Student: The target is a DUF6894 domain-containing protein from Microvirga: MRRFFHLVNGQETILDDTGVEVADLETAKAQARKAIAELRQDDQDALEDWSGWRLDIVCPEGSLLHSLDLVTTLH

The starting nanobody, numbered sequentially along its chain, is: QVQLVESGGGLVQAGGSLRLSCAASRRIHILYAIAWFRQAPGKEREFVAKIKWSGGSTTYGDSVKGRFTISRDNAEYLVYLQMDSLKPEDTAVYYCAAGNFLTESLSPEAFAYWGQGTQVTVSS

This is the structural model for those sequences.
């Protein structure tokens, strides 16, 4: 099933226009958490501007399926 | 929404080296993968190399493995392609592309954002 991963804060959205095929929503959530955790391990400068940002997992019709807060997830 | 700008292309003799740079108009580094593709006249776009911002994992096309190195500069939000041991067959327009951090596909269709390309010409 195709899922889209948008980066969102109170003022702007960075859209994922292509999405990716995933087996299910739990797989999408796990892969997103892994990617965020790897950023935490790589470089503190890469993370300093992400306060207030979320990663929204969205279906092809635009419905929000899950939202990960980047600061909370990156602990 | 996202613009990518390649630089560093040019003319170089076979056996030489060149470094390409890719800059994004926005700070998109957290959850994106950046890839280089190339297209020679009359050919389809060919995958060259990919790097994920998260974890920095890299993937290379078979024709460039061992000669090209993709890297990132997190502080400057830049991606580099170091091209060593260049051959005339490496002559092409090189494109920087950005796509979803989860993509395992190496096809151009997996990448939503593209630069305008930079010409690399390797003379014998």

All structures and binding effects here are computational predictions, not experimental measurements.

Judge the variant with Arg27Lys and Ala33Asn: does predicted binding drop?

Tutor: No, it climbs, and this becomes the working design. In CDR1, Arg27 only grazes the target's Ile14 and Trp50, whereas Lys27 rests against Trp50 and forms a salt bridge with Asp49. Position 33 makes no lasting contact either way. The new charge pair plausibly outweighs some contacts lost nearby, but neither mutation is tested alone.

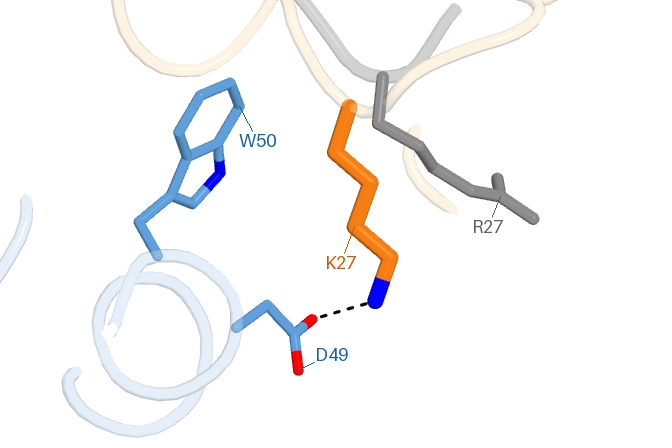
Arg27Lys beside target Asp49 and Trp50, with the old side chain gray, the new one orange and target residues blue. The close-ups each come from a single predicted structure, whose polar contacts are dashed; some don't hold up in repeat predictions, and the text doesn't count them.

Student: Do Arg26Asn, Ser54Asn and Tyr113Glu give the target a stronger predicted partner than the working design?

Tutor: No, a weaker one, with no reliable placement on the target. The binder gives up Arg26, which pairs with target Glu12; Ser54, which hydrogen-bonds to Glu38; and Tyr113, which bonds to the Leu15 backbone. With all three CDRs changed, the blame cannot be assigned.

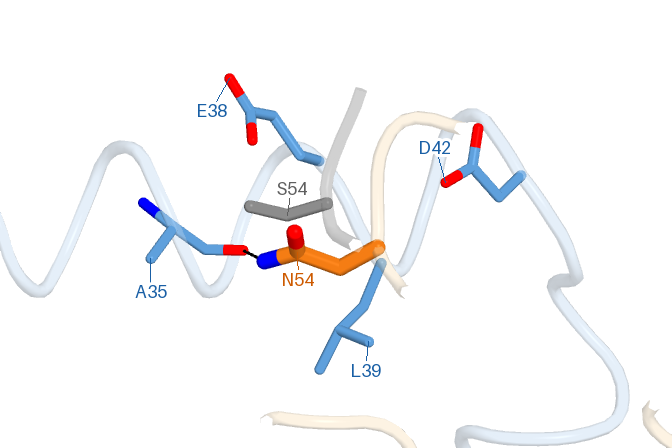
Ser54Asn with target Ala35, Glu38, Leu39 and Asp42.

Student: Would Ser54Met with Leu102Val make the modelled binding worse or better?

Tutor: Worse, and the binding position is again uncertain. Methionine lacks the hydroxyl that Ser54 offers target Glu38. In CDR3, valine shortens a side chain that lies against the target's Phe5, Val20 and Gln31. Either could matter.

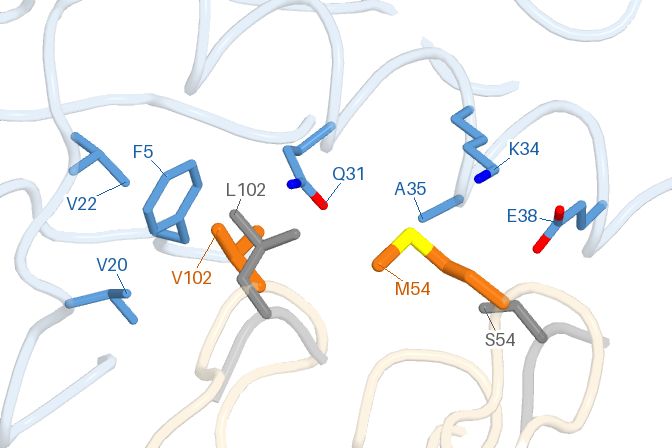
Ser54Met and Leu102Val with target Phe5, Val20, Gln31, Ala35 and Glu38.

Student: Classify the effect of Ser54Thr, Gly55Ala and Tyr113Ser on predicted affinity: enhancing, neutral or detrimental?

Tutor: Detrimental. Thr54 keeps the hydrogen bond to target Glu38, but Ala55 loses glycine's backbone bond to Asp42. Ser113 gives up both of tyrosine's partners, the target's Ile14 and Leu15 backbone. Those losses may explain the decline, though none is isolated.

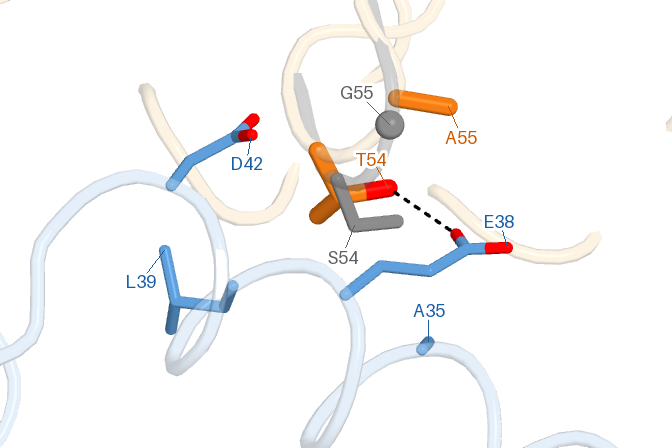
Ser54Thr and Gly55Ala with target Ala35, Glu38, Leu39 and Asp42.

Student: Consider Gly55Ser. Does it raise, lower or preserve predicted binding?

Tutor: It roughly preserves it, so the working design stays. This CDR2 position loses its backbone hydrogen bond to target Asp42, and serine only brushes Glu38. That bond therefore seems dispensable.

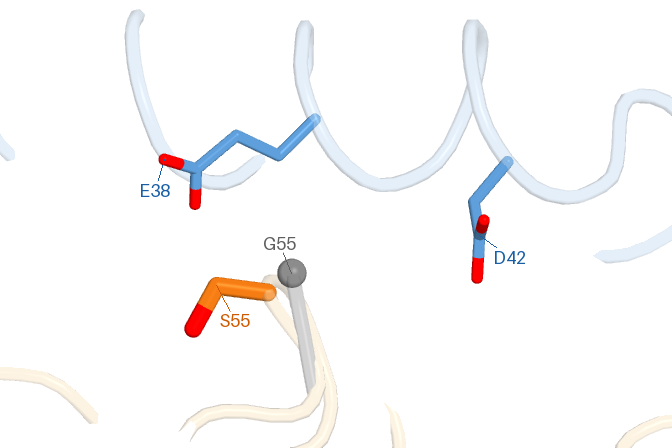
Gly55Ser with target Glu38 and Asp42.

Student: Judge the Ile30Leu variant: does computed binding drop?

Tutor: No, it holds about steady, and the mutation is not kept. Ile30 in CDR1 touches target Leu39 and Trp50, while leucine retains only Leu39. The binder's Ile28 picks up target Leu7, Trp50 and Trp53, perhaps compensating.

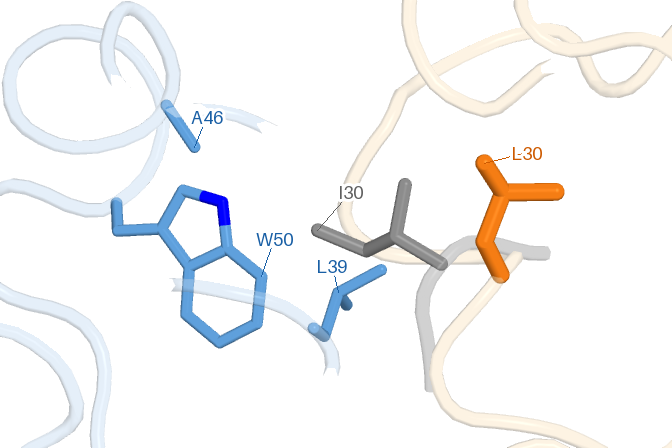
Ile30Leu with target Leu39, Ala46 and Trp50.

Student: Are His29Phe, Gly55Ser and Leu102Ala expected to give the target a stronger partner?

Tutor: Yes, and all three enter the working design. Position 29 has no persistent contact before or after. Ser55 trades the bond to target Asp42 for contact with Glu38, while framework Asn74 gains a bond to Asp42. Ala102 still reaches target Phe5 and Val20 but leaves Gln31. Gly55Ser alone is neutral, so the gain probably involves the other mutations, though the contacts don't show how.

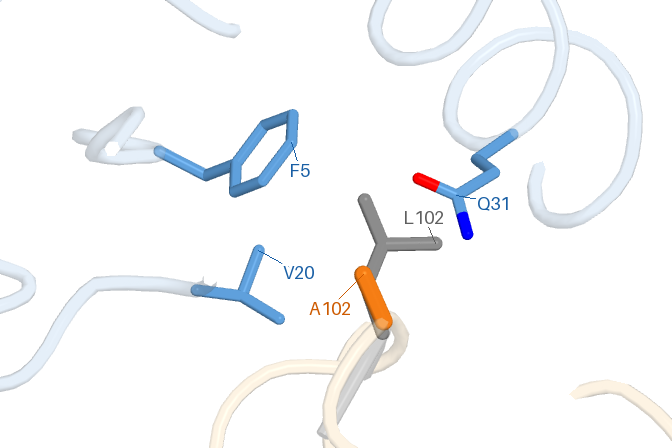
Leu102Ala with target Phe5, Val20 and Gln31.

Student: Would Ile28Met, Phe101Arg and Ala110Gln make predicted binding worse or better?

Tutor: Far worse, with no trustworthy docking. Phe101 in CDR3 sits among the target's Phe5, Gln31, Ala32, Ala35 and Leu55, a largely hydrophobic patch where a charge should be costly. That makes arginine the main suspect, although Ile28 also touches target Ile14, and Ala110 skims Thr18.

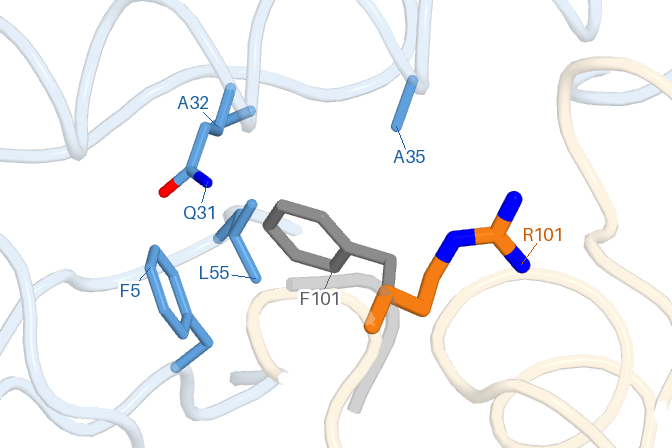
Phe101Arg overlaid on the earlier design's pose, with target Phe5, Gln31, Ala32, Ala35 and Leu55.

Student: Classify Ser54Ile: is its predicted effect enhancing, neutral or detrimental?

Tutor: Strongly detrimental; this mutation alone leaves the complex without a dependable arrangement. Ser54 fits against Ala35 and Leu39 on the target's helix while bonding to Glu38. Isoleucine adds bulk and removes the hydroxyl. Since threonine keeps that bond and a defined pose, the site appears to want a small hydrogen-bond donor.

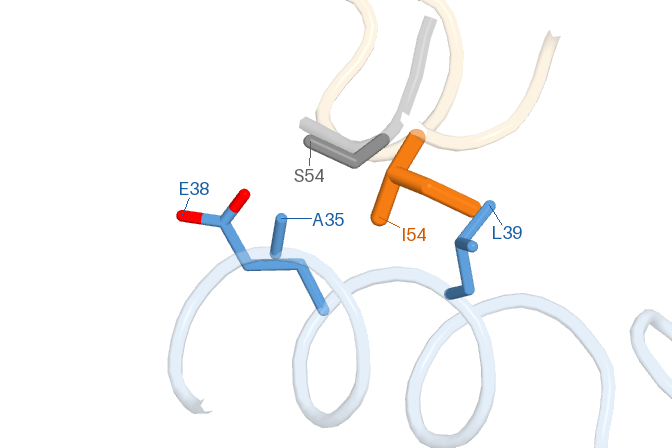
Ser54Ile overlaid on the earlier design's pose, with target Ala35, Glu38 and Leu39.

Student: Consider Phe101Val. Does it raise, lower or preserve modelled binding?

Tutor: It lowers it. Valine holds on to target Ala35 but no longer reaches Phe5, Gln31, Ala32 or Leu55. Being hydrophobic is apparently not enough: the patch seems to need something as large as the ring.

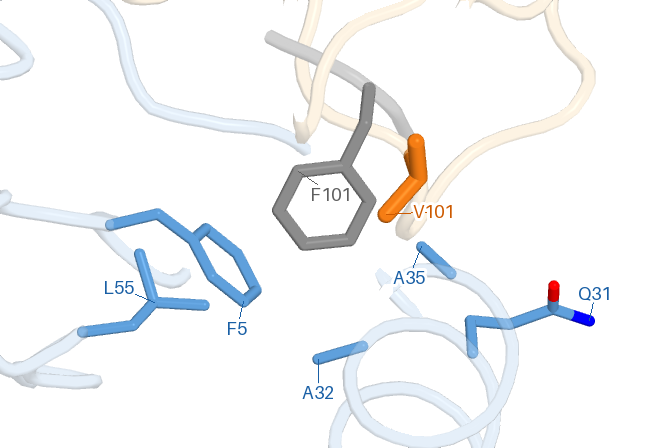
Phe101Val with target Phe5, Gln31, Ala32, Ala35 and Leu55.

Student: Judge the Leu31Gln variant: does predicted binding drop?

Tutor: No, it climbs, and the working design takes it on. Leucine in CDR1 lies against target Ala35, Leu39 and Leu70; glutamine instead hydrogen-bonds to the Leu15 backbone, and the binder shifts. Its Arg26 gains a salt bridge to target Glu48, Lys27 gains one to Asp17, and Phe29 meets Leu47. Some contacts go, including framework Arg72's bridge to target Asp42. The benefit may come from the whole rearrangement.

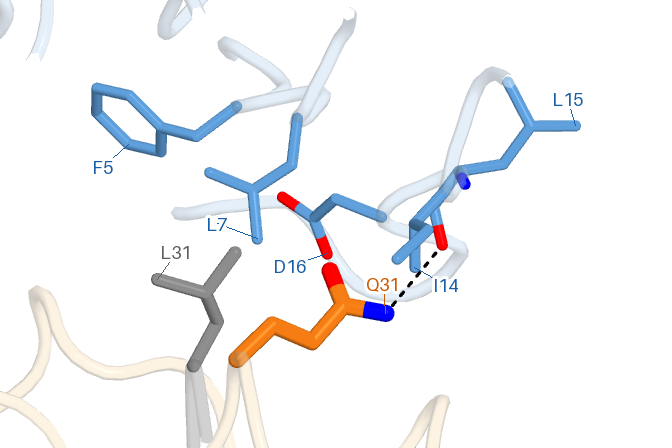
Leu31Gln, with the old binder overlaid on the new pose, near target Phe5, Leu7, Ile14, Leu15 and Asp16.

Student: Does Ile30Val give the target a stronger predicted partner?

Tutor: No, an equivalent one, so Ile30 stays. The shorter valine keeps target Trp50 and lets go of Ile14. Together with the leucine result, this suggests the position accepts various aliphatic shapes.

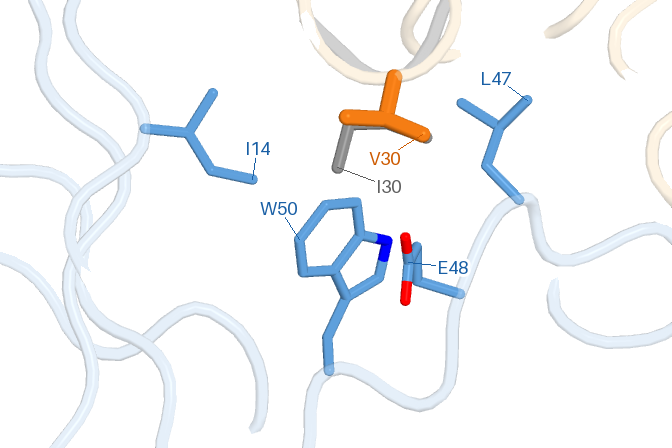
Ile30Val with target Ile14, Leu47, Glu48 and Trp50.

Student: Would Trp53Met in the binder make computed binding worse or better?

Tutor: Far worse. This CDR2 tryptophan lies against target Leu39 and Leu47, while methionine finds no stable contact. The binder moves, and its Arg26 and Lys27 lose their bridges to target Glu48 and Asp17, despite new CDR1 contacts elsewhere. The broad, rigid ring probably anchors the orientation.

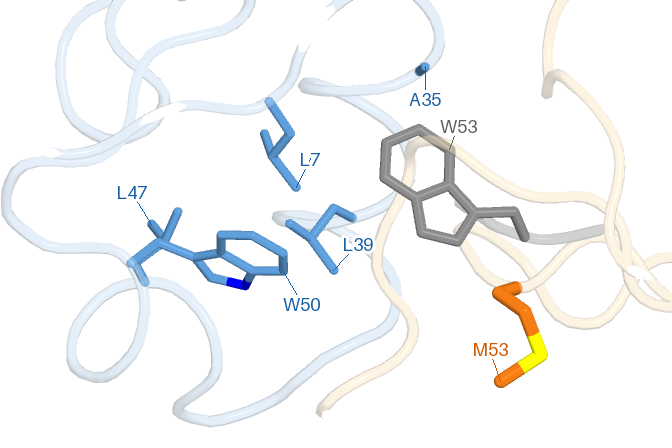
Trp53Met with target Leu7, Ala35, Leu39, Leu47 and Trp50.

Student: Classify Tyr32His, Phe101Met and Glu104Asp together: enhancing, neutral or detrimental for predicted affinity?

Tutor: Strongly detrimental. Tyr32 in CDR1 bonds to target Asp16 and the Asp17 backbone and leans on Thr18; histidine keeps none of this. Met101 retains target Phe5 and Leu55 but swaps Ala35 for Leu7, and the binder's Ser54 loses its bond to Glu38. Asp104 gains a salt bridge to target Lys34, which evidently cannot make up for the combined losses.

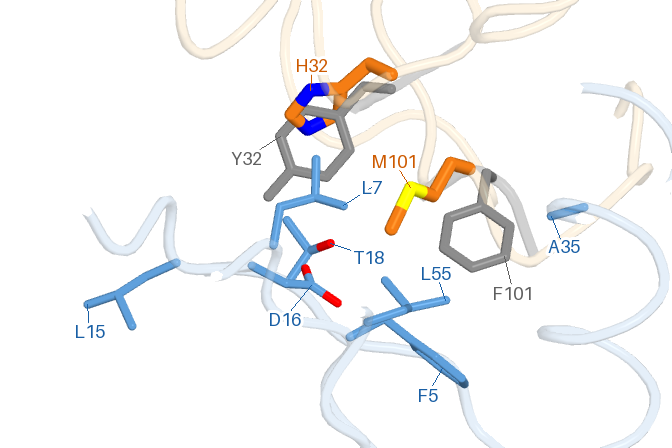
Phe101Met and Tyr32His with target Phe5, Asp16, Thr18, Ala35 and Leu55.

Student: Consider Ala102Thr. Does it raise, lower or preserve predicted binding?

Tutor: It lowers it. Threonine still touches target Phe5 and Gln31, but loses Val20 and the backbone hydrogen bond to that glutamine. The binder's Asn100 also loses its bond to target Thr18, though the framework gains bonds to Asp45. Since the larger leucine fits in earlier designs, branching near the backbone or polarity may matter more than size.

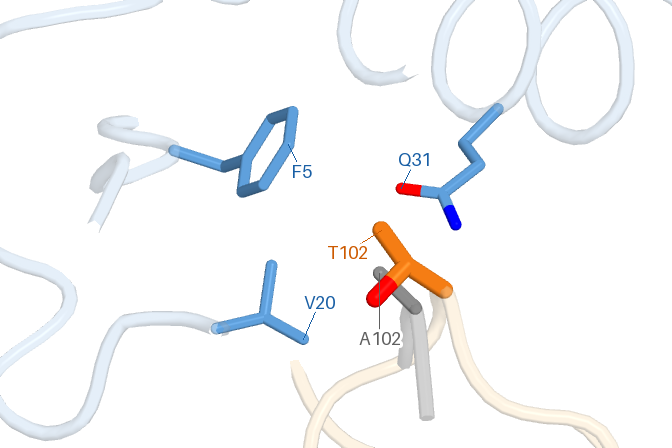
Ala102Thr with target Phe5, Val20 and Gln31.

Student: Judge the variant with Arg26Ser, Ser54Asp and Thr103Leu: does modelled binding drop?

Tutor: Yes, steeply, and no convincing complex emerges. Removing Arg26 forfeits salt bridges to target Glu12 and Glu48, while Asp54 would put a negative charge beside Glu38. Thr103 has only a glancing contact with target Val20. The two charge changes are the likelier causes.

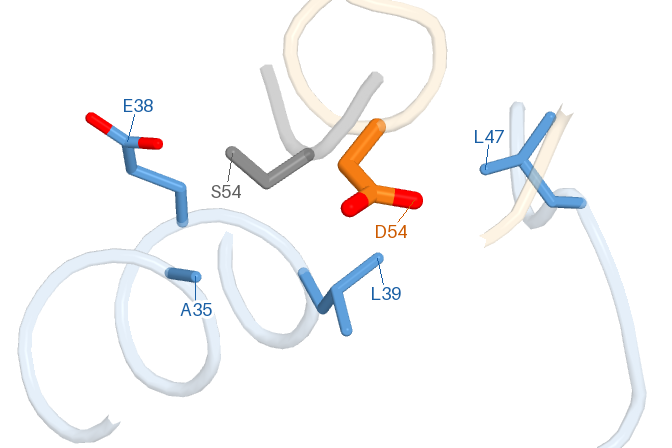
Ser54Asp overlaid on the earlier design's pose, with target Ala35, Glu38, Leu39 and Leu47.

Student: Are Lys52Tyr and Phe101Met expected to give the target a stronger partner?

Tutor: No, a much weaker one, whose placement is unresolved. Lys52 in CDR2 sits near the target's like-charged Lys34 but also pairs with Glu38, so tyrosine removes an attraction along with a possible repulsion. Methionine again takes the ring away from target Phe5, Ala35 and Leu55. Their separate costs are unknown.

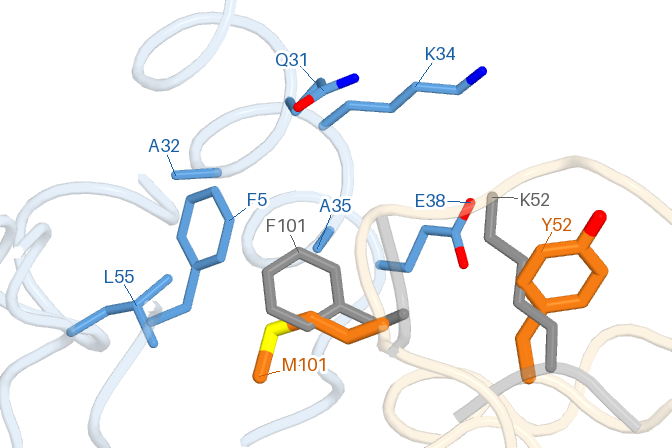
Phe101Met and Lys52Tyr with target Phe5, Lys34, Ala35, Glu38 and Leu55.

Student: Would Ala112His make predicted binding worse or better?

Tutor: Better, and it joins the working design. Both residues at this CDR3 position rest against target Thr18. The ring may cover it more fully, but no new partner appears to explain the gain.

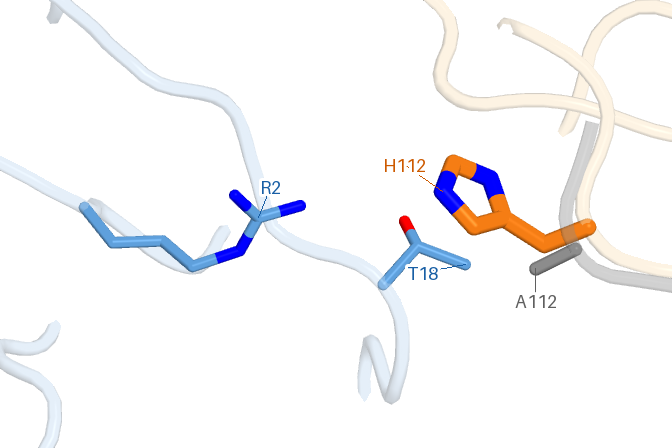
Ala112His with target Arg2 and Thr18.

Student: Classify Phe29Tyr, Ile30Glu and Gln31Tyr: is their computed effect enhancing, neutral or detrimental?

Tutor: Strongly detrimental, with no credible bound position. Phe29 contacts target Leu47, Ile30 lies against Ile14 and Trp50, and the binder's Gln31 bonds to the Leu15 backbone. Glutamate brings charge to a hydrophobic spot on an acidic target, and tyrosine at 31 may crowd it, but these effects cannot be separated.

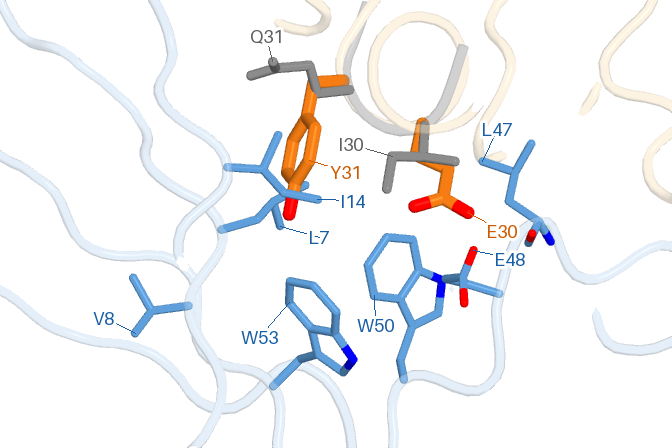
Gln31Tyr and Ile30Glu overlaid on the earlier design's pose, with target Leu7, Ile14, Leu47, Glu48 and Trp50.

Student: Which design comes out best overall?

Tutor: The one carrying Arg27Lys, His29Phe, Leu31Gln, Ala33Asn, Gly55Ser, Leu102Ala and Ala112His. It is predicted to bind far better than the start, through a confidently modelled interface. Its sequence is: QVQLVESGGGLVQAGGSLRLSCAASRKIFIQYNIAWFRQAPGKEREFVAKIKWSSGSTTYGDSVKGRFTISRDNAEYLVYLQMDSLKPEDTAVYYCAAGNFATESLSPEAFHYWGQGTQVTVSS

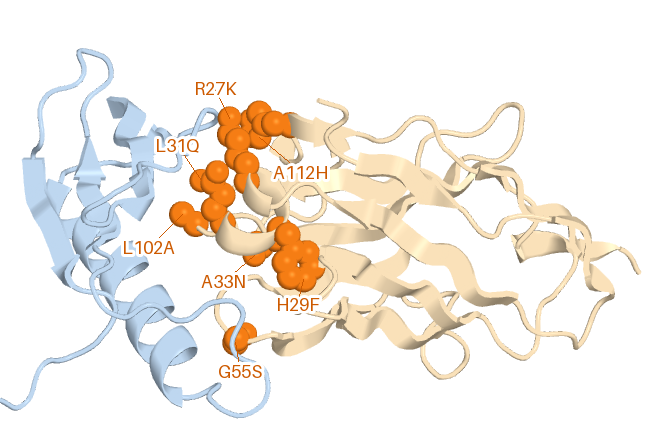
The whole final complex, with the target pale blue, the binder pale orange and side chains that differ from the start as orange spheres.

Student: So what does this target want from a binder?

Tutor: The predictions favor two aromatic anchors: Trp53 against the target's Leu39, Leu47 and Trp50, and Phe101 against its Phe5, Ala35 and Leu55. They also favor a small hydroxyl side chain at binder position 54, bonding to target Glu38. Single mutations support all three.

Along the target's loop from Leu15 to Gly19, they favor hydrogen-bonding partners, namely the binder's Gln31, Tyr32, Asn100 and Tyr113, with His112 against Thr18. Positive charges meet its acidic residues: Arg26 pairs with target Glu12 and Glu48, Lys27 with Asp17, Lys52 with Glu38, and Arg72 with Asp42. Of these, only Gln31 and His112 are tested singly.

Binder position 30 tolerates isoleucine, leucine or valine, position 55 takes glycine or serine, and alanine is preferred to threonine at 102. The predictions argue against shrinking either aromatic anchor or putting hydrophobic bulk at 54. More tentatively, because the evidence comes from combined mutations, they disfavor charge at 30 or 101, an acid at 54, and giving up Arg26, Tyr32 or Lys52.